Variants of a minibinder against dihydrodipicolinate reductase

The target was dihydrodipicolinate reductase from Pseudomonadota.

Target sequence: MKLKLGNTGRALAAALALSAAAGGALAQNFITSKAEVEQLLSGATFIGVYLRTESAYTLKFGSDGMLTDTTGAKARWWVDEQARYCREWLDGKLKGNTACMNVEFEDGQVALYSEGKKVVEGIVTGN

Starting binder: QNVIEVYEEQLPGMTRRGRRLVERLFQRFYRRIRREMRAAGYDLTEEELIQVMAEEVVEDAPA

The two are predicted to dock like this:
């Protein structure tokens, strides 16, 4: 499939960055059930933005516990007893790096938080 | 597989709300890249800017 600057590309180009900076203090709606995080993520594709650099970002959560990111790097992933999404990179520059992140789901939007800070936001689909 | 190919692959199963959310987020990203390229003296086409967006590497400890 070839991407053209059809509807998708032009829609991306028309953005207004309205920072409705309602930086509401700590309005976090973390999922607290391990099973709910598993149901949300397993078999799903995350599509969104890595917020620090404003970069497009994807994660594919295999129902087999394997994960692939935007670059094709592979990780194993699981949900811990605190309902956090966890992953360990199996290749790439960060091989062996393990982290766990809280999962926020609000109004159809997913966000991942590391150490209290939102690191990505987007949607999950395909589940 | 780049982020644009992932988006296209998932688009048929995406709700209209989900598509709008992703497109709004990606539009912020596109405008940042366009701004940065213009500041560096490049006036890229939309196709070229989308390719830059699709190939950008997240080098921090990613999610």
């Amino acid at each position: 499939m070839k991407l053209k600057l059809g509807n998708t590309g032009r829609a991306l180009a028309a953005a207004l960055a309205l920072s409705a900076a309602a930086g509401g203090a700590l309005a976090q709606n973390f999922i607290t059930s391990k099973a709910e995080v598993e149901q949300l993520l397993s078999g799903a594709t995350f599509i969104g933005v890595y917020l620090r650099t404003e970069s497009a970002y994807t994660l594919k959560f295999g129902s087999d516990g394997m994960l692939t990111d935007t670059t094709g790097a592979k990780a194993r992933w699981w949900v811990d007893e605190q309902a956090r999404y966890c992953r360990e990179w199996l290749d790439g520059k960060l091989k062996g790096n393990t982290a766990c992140m809280n999962v926020e789901f609000e109004d159809g939007q997913v966000a991942l938080y590391s150490e209290g800070k939102k690191v990505v936001e987007g949607i999950v689909t395909g589940n | 597989q780049n982020v644009i190919e992932v988006y296209e692959e998932q688009l048929p199963g995406m709700t209209r709300r989900g598509r709008r959310l992703v497109e709004r987020l990606f539009q912020r990203f596109y405008r940042r890249i366009r701004r940065e390229m213009r500041a560096a003296g490049y006036d890229l086409t939309e196709e070229e800017l989308i390719q830059v967006m699709a190939e950008e590497v997240v080098e921090d400890a990613p999610a």

Every structure described here, like every gain, loss and neutral effect, was a computational estimate rather than a measurement.

(1) R32T replaced a helix 2 arginine that hydrogen-bonded to the target backbone at Thr53 and Glu54 and formed a salt bridge with Glu54. In silico, affinity declined sharply relative to the starting binder, which remained the working design. The variant could not be placed reliably on the target. Threonine probably lacked the reach and charge to serve this loop.

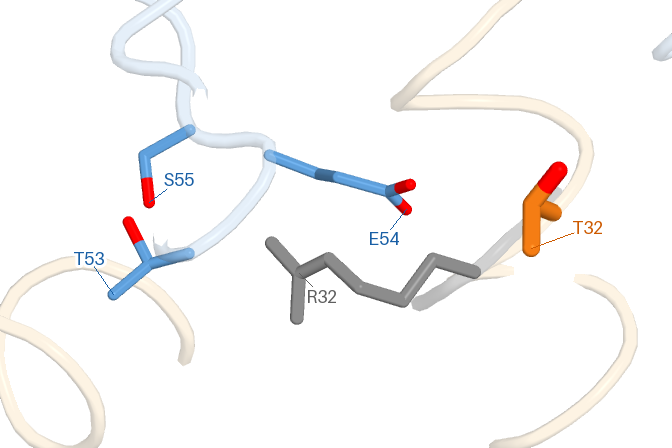
R32T is overlaid on the earlier pose, with the old side chain gray, the new one orange, and target Thr53, Glu54 and Ser55 blue. These views use one predicted model apiece and draw its polar contacts as dashes; the text goes by what most predictions agree on, which may be fewer bonds.

(2) F29H altered a helix 2 phenylalanine that lay against target Glu54, Ser55 and Ala56. Carrying F29H, the binder was predicted to interact far more strongly, and it became the working design. Histidine kept those neighbors and added a hydrogen bond to the Ala56 backbone. A smaller side chain, here also a polar one, may have fitted this strand edge better.

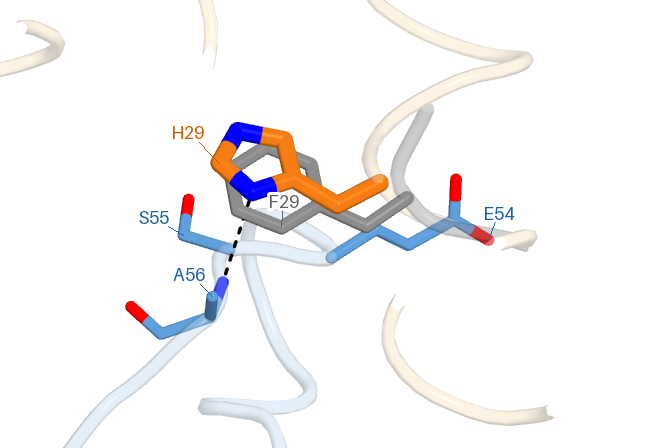
F29H is shown with target Glu54, Ser55 and Ala56.

(3) L21N/L25Y changed two helix 2 leucines, the first resting on target Gln109 and Ile123, the second on Val49 and Glu121. In terms of predicted binding, this was a large step backward from the working design. No dependable binding mode emerged. Lost hydrophobic contact at position 21 or crowding at position 25 could have been responsible.

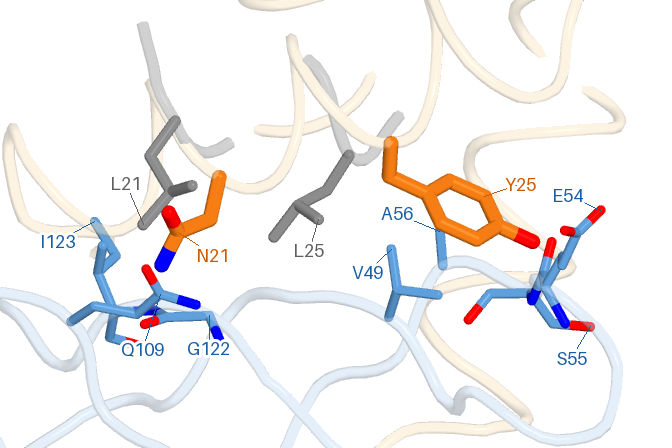
L21N/L25Y is overlaid on the earlier pose near target Val49, Gln109 and Ile123.

(4) Q1L replaced the binder's first residue, which hydrogen-bonded to target Lys60. The variant's computed affinity fell far below that of the working design, and its position on the target was uncertain. Leucine's side chain could not accept a hydrogen bond, although that alone seemed a thin explanation for so large a loss.

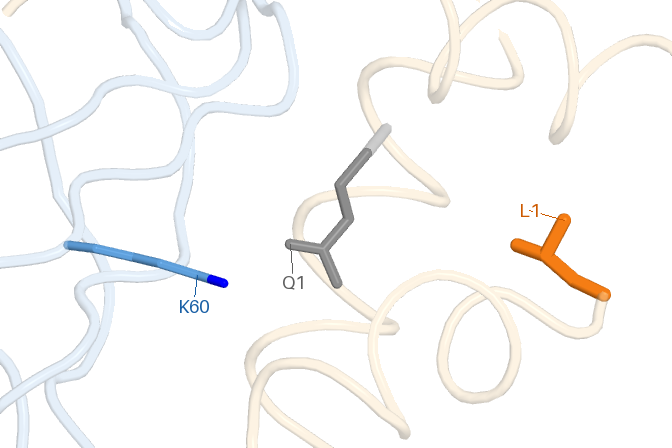
Q1L is overlaid on the earlier pose beside target Lys60.

(5) E59W exchanged a glutamate in the binder's tail that paired with target Lys93. With this edit, the modelled interaction was weaker than that of the working design. Tryptophan found no lasting partner, though binder Pro62 moved from target Tyr50 onto Trp89 and Leu94. The rearrangement apparently did not repay the lost salt bridge.

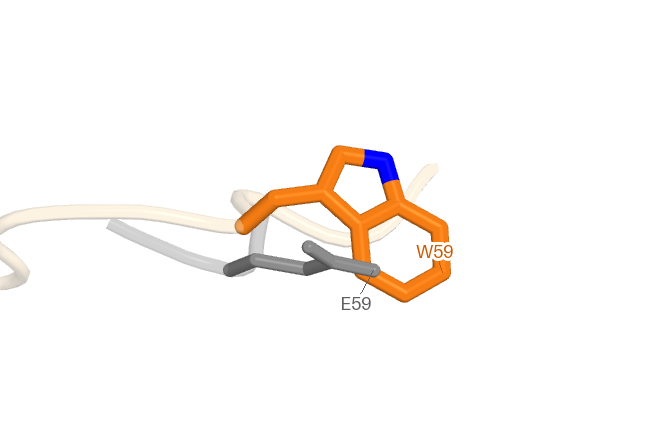
E59W is shown with the old binder overlaid on the new pose and no target residue near enough to draw.

(6) V22L lengthened a helix 2 side chain seated on target Ile47 and Ile123. For predicted binding, it was a step back from the working design. Leucine kept both partners, but the binder shifted: its Phe26 reached target Gly48 and Val49, while its Arg32 lost a hydrogen bond to target Ser55. The extra bulk probably displaced the helix.

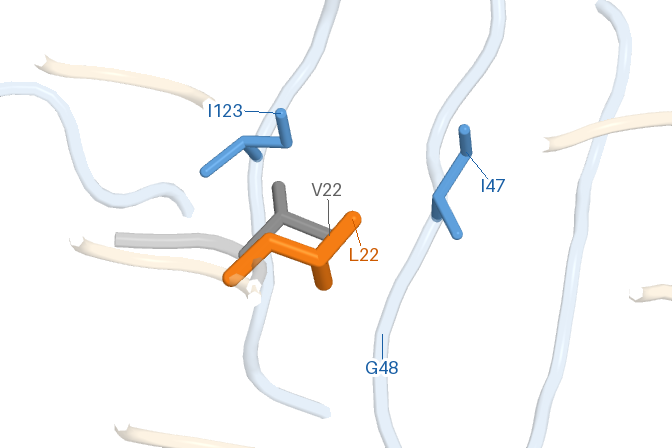
V22L is shown near target Ile47, Gly48 and Ile123, with the old binder overlaid on the new pose.

(7) D60K reversed the charge of a tail aspartate that paired with target Arg52 and hydrogen-bonded through its backbone to target Tyr50. In silico, affinity dropped steeply relative to the working design. No well-defined complex was obtained. Repulsion between the lysine and Arg52 was a plausible cause.

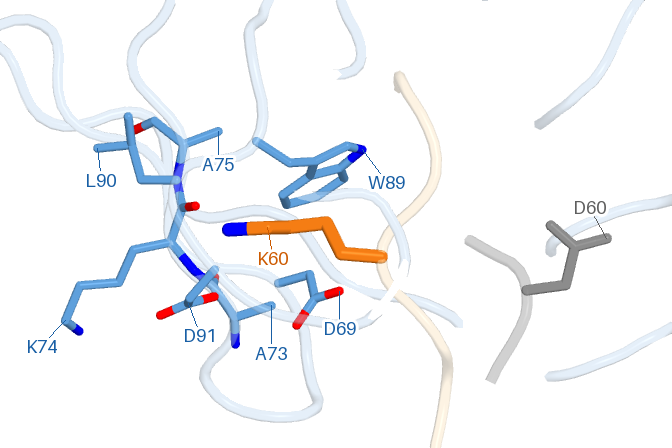
D60K is overlaid on the earlier pose, with target residues including Asp69, Trp89 and Asp91.

(8) G13H added a side chain at the end of helix 1, where glycine only grazed target Thr125. Carrying G13H, the binder formed a stronger predicted interaction than the working design, and the edit was kept. Histidine merely brushed target Thr125 and Gly126, which explained little. The gain may have been indirect, since binder Leu11 now met target Lys2, and binder Tyr30 and Glu46 engaged target Leu5.

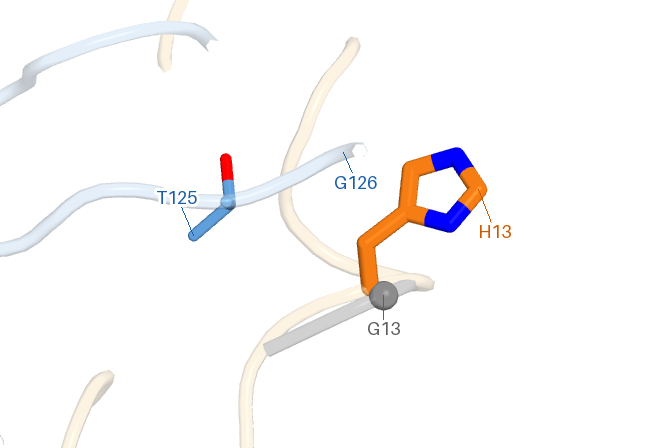
G13H is shown near target Thr125 and Gly126, with the old binder overlaid on the new pose.

(9) R32L/A63Y replaced the arginine hydrogen-bonded to target Thr53, Glu54 and Ser55, and the terminal alanine that lay on target Tyr57 and Val120. In terms of modelled binding, the pair was a major setback from the working design. The pose shifted, with binder Tyr63 spreading over target Tyr50, Met101 and Val120, while binder Leu32 hardly reached the target. As with R32T, losing the arginine's hydrogen bonds probably hurt, although the tyrosine's effect was not isolated.

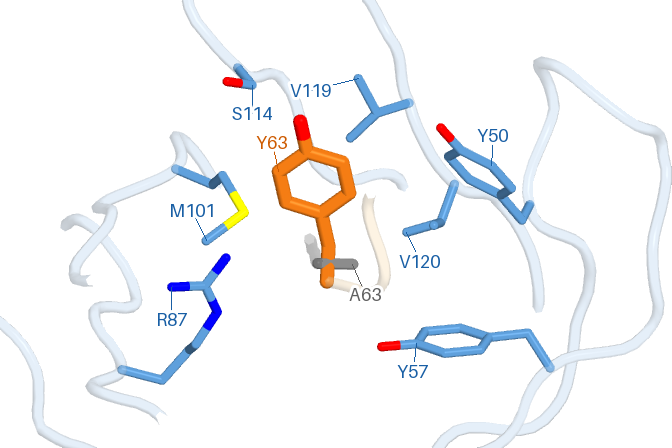
A63Y is shown with target residues including Tyr50, Tyr57, Met101 and Val120.

(10) Y30L replaced a helix 2 tyrosine that covered target Leu5 and Gly6. The variant's computed affinity declined greatly relative to the working design. Leucine only skimmed Leu5, and binder Arg28, Arg32 and Glu46 lost polar contacts with target Glu54, Ser55 and Leu5, respectively. With histidine at position 29, the tyrosine may have helped to seat the helix.

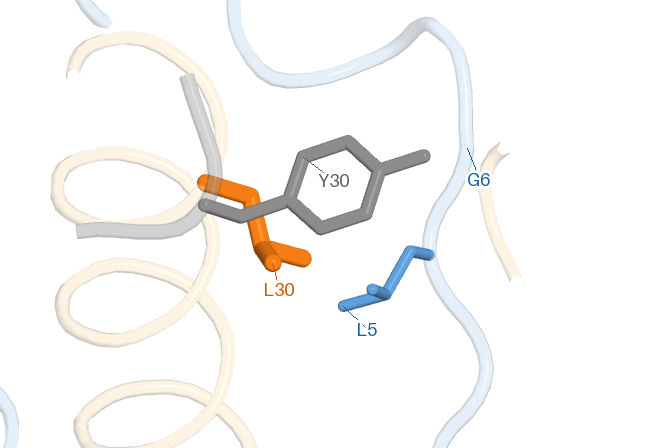
Y30L is shown with target Leu5 and Gly6.

(11) H29V/Y30L combined the same tyrosine edit with replacement of the histidine that lay along target Glu54 to Ala56 and bonded to the Ala56 backbone. With both edits, the predicted interaction was stronger than that of the working design, and both were carried forward. Binder Val29 lacked the hydrogen bond but reached target Val49, binder Met53 settled on target Ala56, and binder Leu30 made no persistent contact. Because Y30L alone had been harmful, the valine evidently made the difference in this pairing, perhaps by permitting closer hydrophobic packing.

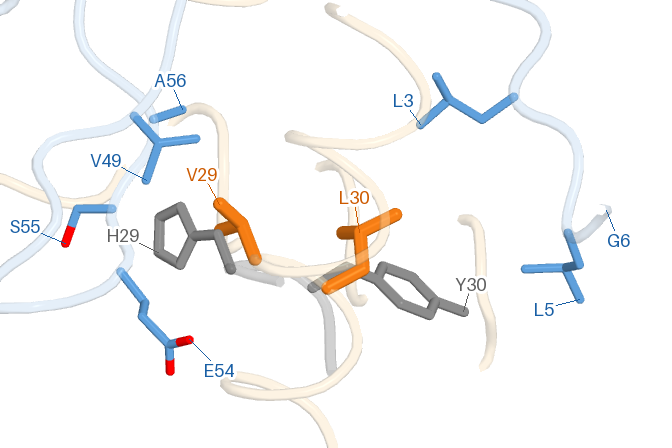
H29V/Y30L is shown with target residues including Leu5, Val49, Glu54 and Ala56.

(12) Q1W/V3I changed the glutamine bonded to target Lys60 and a helix 1 valine touching target Ala56 and Thr58. For predicted binding, this was a step backward from the working design. Isoleucine kept the valine's partners, and tryptophan lay across target Thr58, Lys60, Asp69 and Thr70. As in Q1L, the missing hydrogen bond may have mattered, though a cost from V3I could not be excluded.

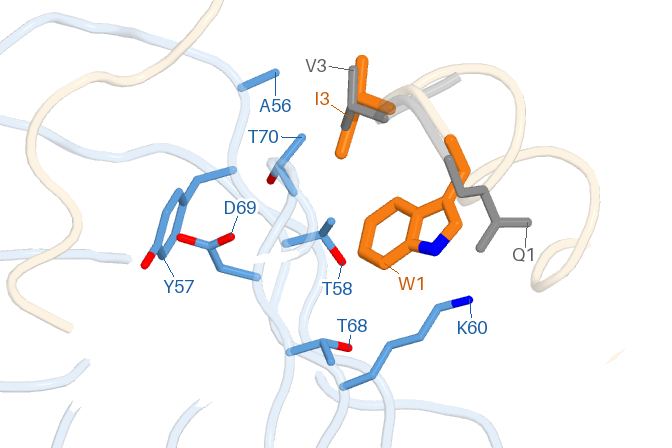
Q1W/V3I is shown with target residues including Ala56, Thr58, Lys60 and Thr70.

(13) H13K/Q27R put positive charges in place of a histidine touching target Gly126 and a glutamine touching target Leu5. In silico, affinity was on par with the working design, which was retained. Lysine scarcely met Gly126, and arginine held no stable contact, suggesting that these peripheral contacts contributed little.

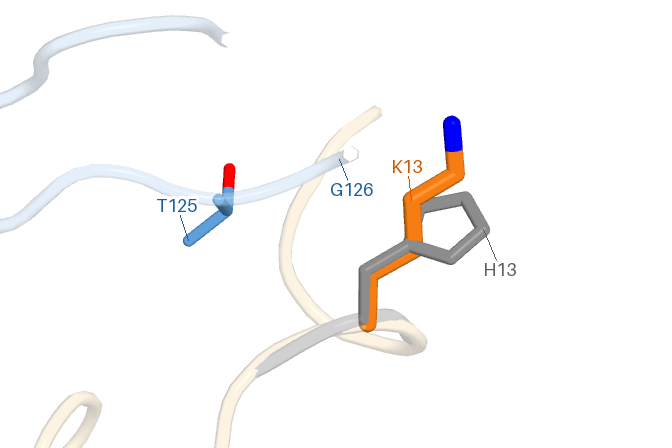
H13K is shown with target Thr125 and Gly126.

(14) M53W/P62L replaced a helix 3 methionine on target Ala56 and a tail proline that lay on target Tyr57 and bonded through its backbone to target Arg87. Carrying both, the binder was expected to interact far more weakly than the working design. Tryptophan still touched Ala56, and leucine kept the backbone bond but traded Tyr57 for target Leu94. Binder Val29 and Val58 lost contact with target Glu54 and Tyr50, respectively. Crowding by tryptophan or a looser tail could each have contributed.

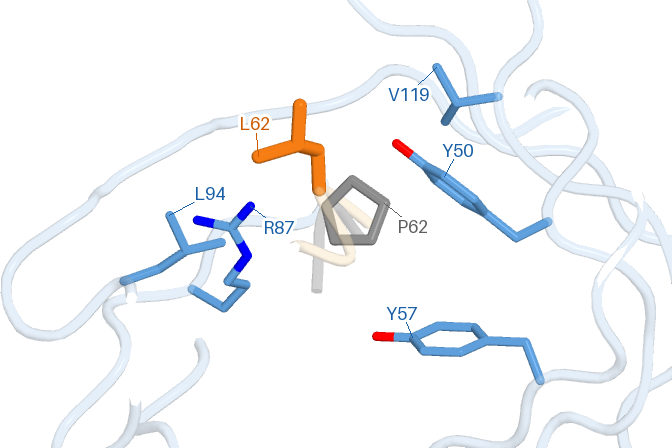
P62L is shown with target residues including Tyr57, Arg87 and Leu94.

(15) V6N/E9Y altered two helix 1 residues, a valine set among target Ile47, Thr58 and Lys60, and a glutamate paired with that lysine. In terms of computed binding, the variant fell far behind the working design. Asparagine hydrogen-bonded to Lys60 but gave up the packing, and tyrosine found no steady partner. The loss of nonpolar contact, the salt bridge or both probably accounted for the decline.

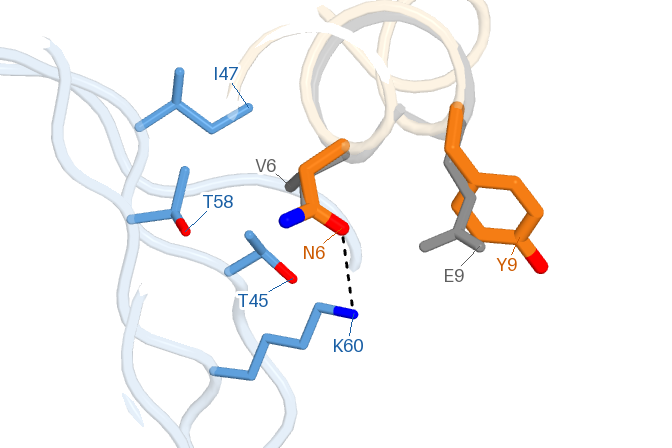
V6N/E9Y is shown with target Thr45, Ile47, Thr58 and Lys60.

(16) V6T/A61F changed the same valine and a tail alanine that lightly touched target Arg87 and Leu94. The variant's predicted affinity was level with that of the working design, and neither edit was kept. Threonine stayed against target Ile47 and Thr58, probably because it shared valine's branched shape, while phenylalanine only grazed target Tyr50 and Leu94.

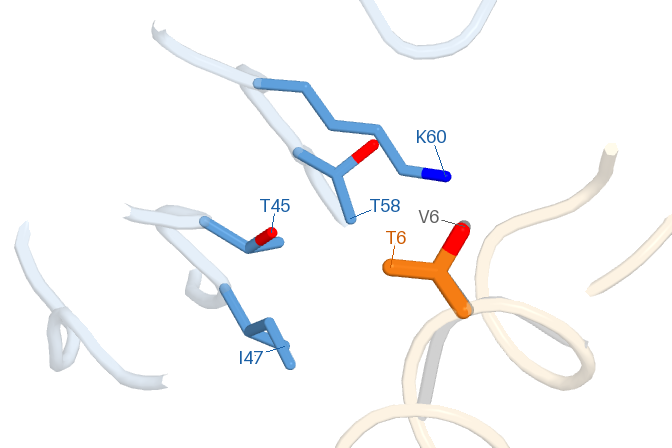
V6T is shown near target Thr45, Ile47, Thr58 and Lys60, with the old binder overlaid on the new pose.

(17) I50E introduced a charge in helix 3, where isoleucine rested on target Leu3. With this edit, the modelled interaction roughly matched that of the working design, which stayed unchanged. Glutamate made no lasting contact, while binder Asp60 regained its salt bridge with target Arg52. The Leu3 contact appeared dispensable.

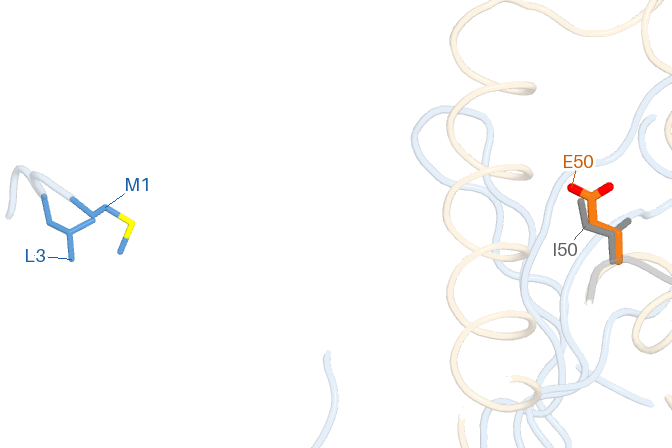
I50E is shown with target Met1 and Leu3.

(18) E8Y/I50V replaced a helix 1 glutamate that brushed target Met1 and shortened the isoleucine on target Leu3. For predicted binding, this was neither a gain nor a loss, and the working design stood. Neither new side chain engaged the target consistently, again suggesting that these positions were peripheral.

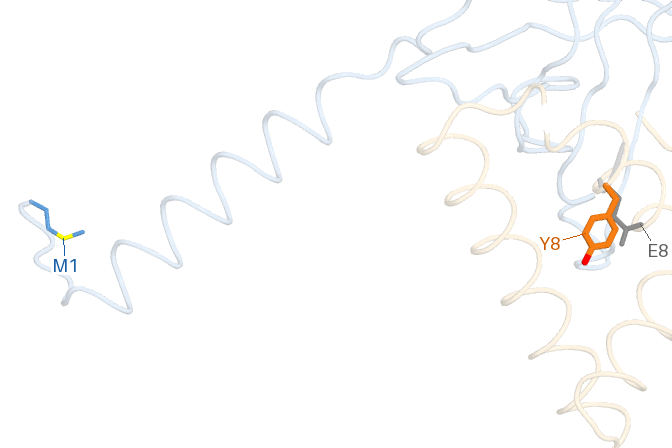
E8Y is shown with target Met1.

(19) F26M replaced a helix 2 phenylalanine lying on target Ile47 and Ala56. In silico, affinity was comparable to that of the working design, and the edit was not adopted. Methionine met target Gly48 and Ala56, so a flexible hydrophobic side chain could apparently stand in for the ring.

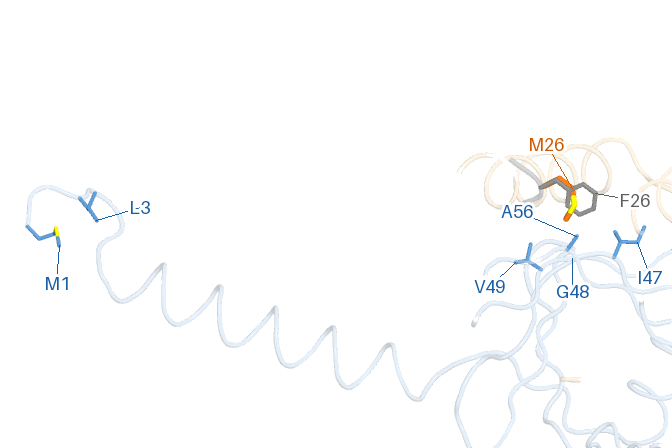
F26M is shown with target residues including Ile47, Gly48 and Ala56.

The best design overall was variant 11, which differed from the start by G13H/F29V/Y30L and was predicted to bind far better, with a confidently modelled interface.

Final binder: QNVIEVYEEQLPHMTRRGRRLVERLFQRVLRRIRREMRAAGYDLTEEELIQVMAEEVVEDAPA

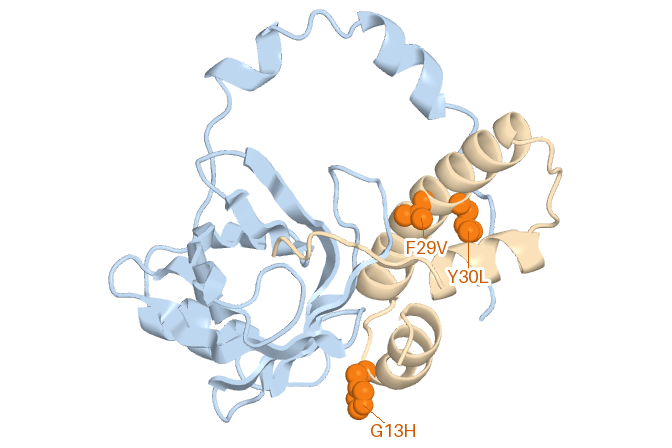
The final complex is shown with the target pale blue, the binder pale orange, and side chains that differ from the start as orange spheres.

The predictions favored a binder that covered target Ile47, Val49, Ala56 and Ile123 with closely fitted, mostly hydrophobic side chains. On the binder, this meant a small branched residue at position 6, leucines at 21 and 25 (tested only together), valine rather than leucine at 22, and phenylalanine or methionine at 26. Position 29 did better with something smaller than phenylalanine, and best with valine beside Leu30. Histidine at 13 was preferred to glycine, with lysine apparently tolerated, while positions 8, 27, 50 and 61 accepted the changes tried.

Around this core, the predictions favored keeping the binder's polar residues: Arg32 for the target loop at Thr53 and Glu54, and Gln1 and possibly Glu9 for target Lys60. They also favored acidic residues at 59 and 60, although their salt bridges with target Lys93 and Arg52 did not appear in every model. They disfavored reversing the charge at 60, placing Leu30 beside His29, and the paired edits that added bulk at 53, 62 or 63. Variants that gained broad aromatic contact while giving up specific hydrogen bonds were predicted to bind worse.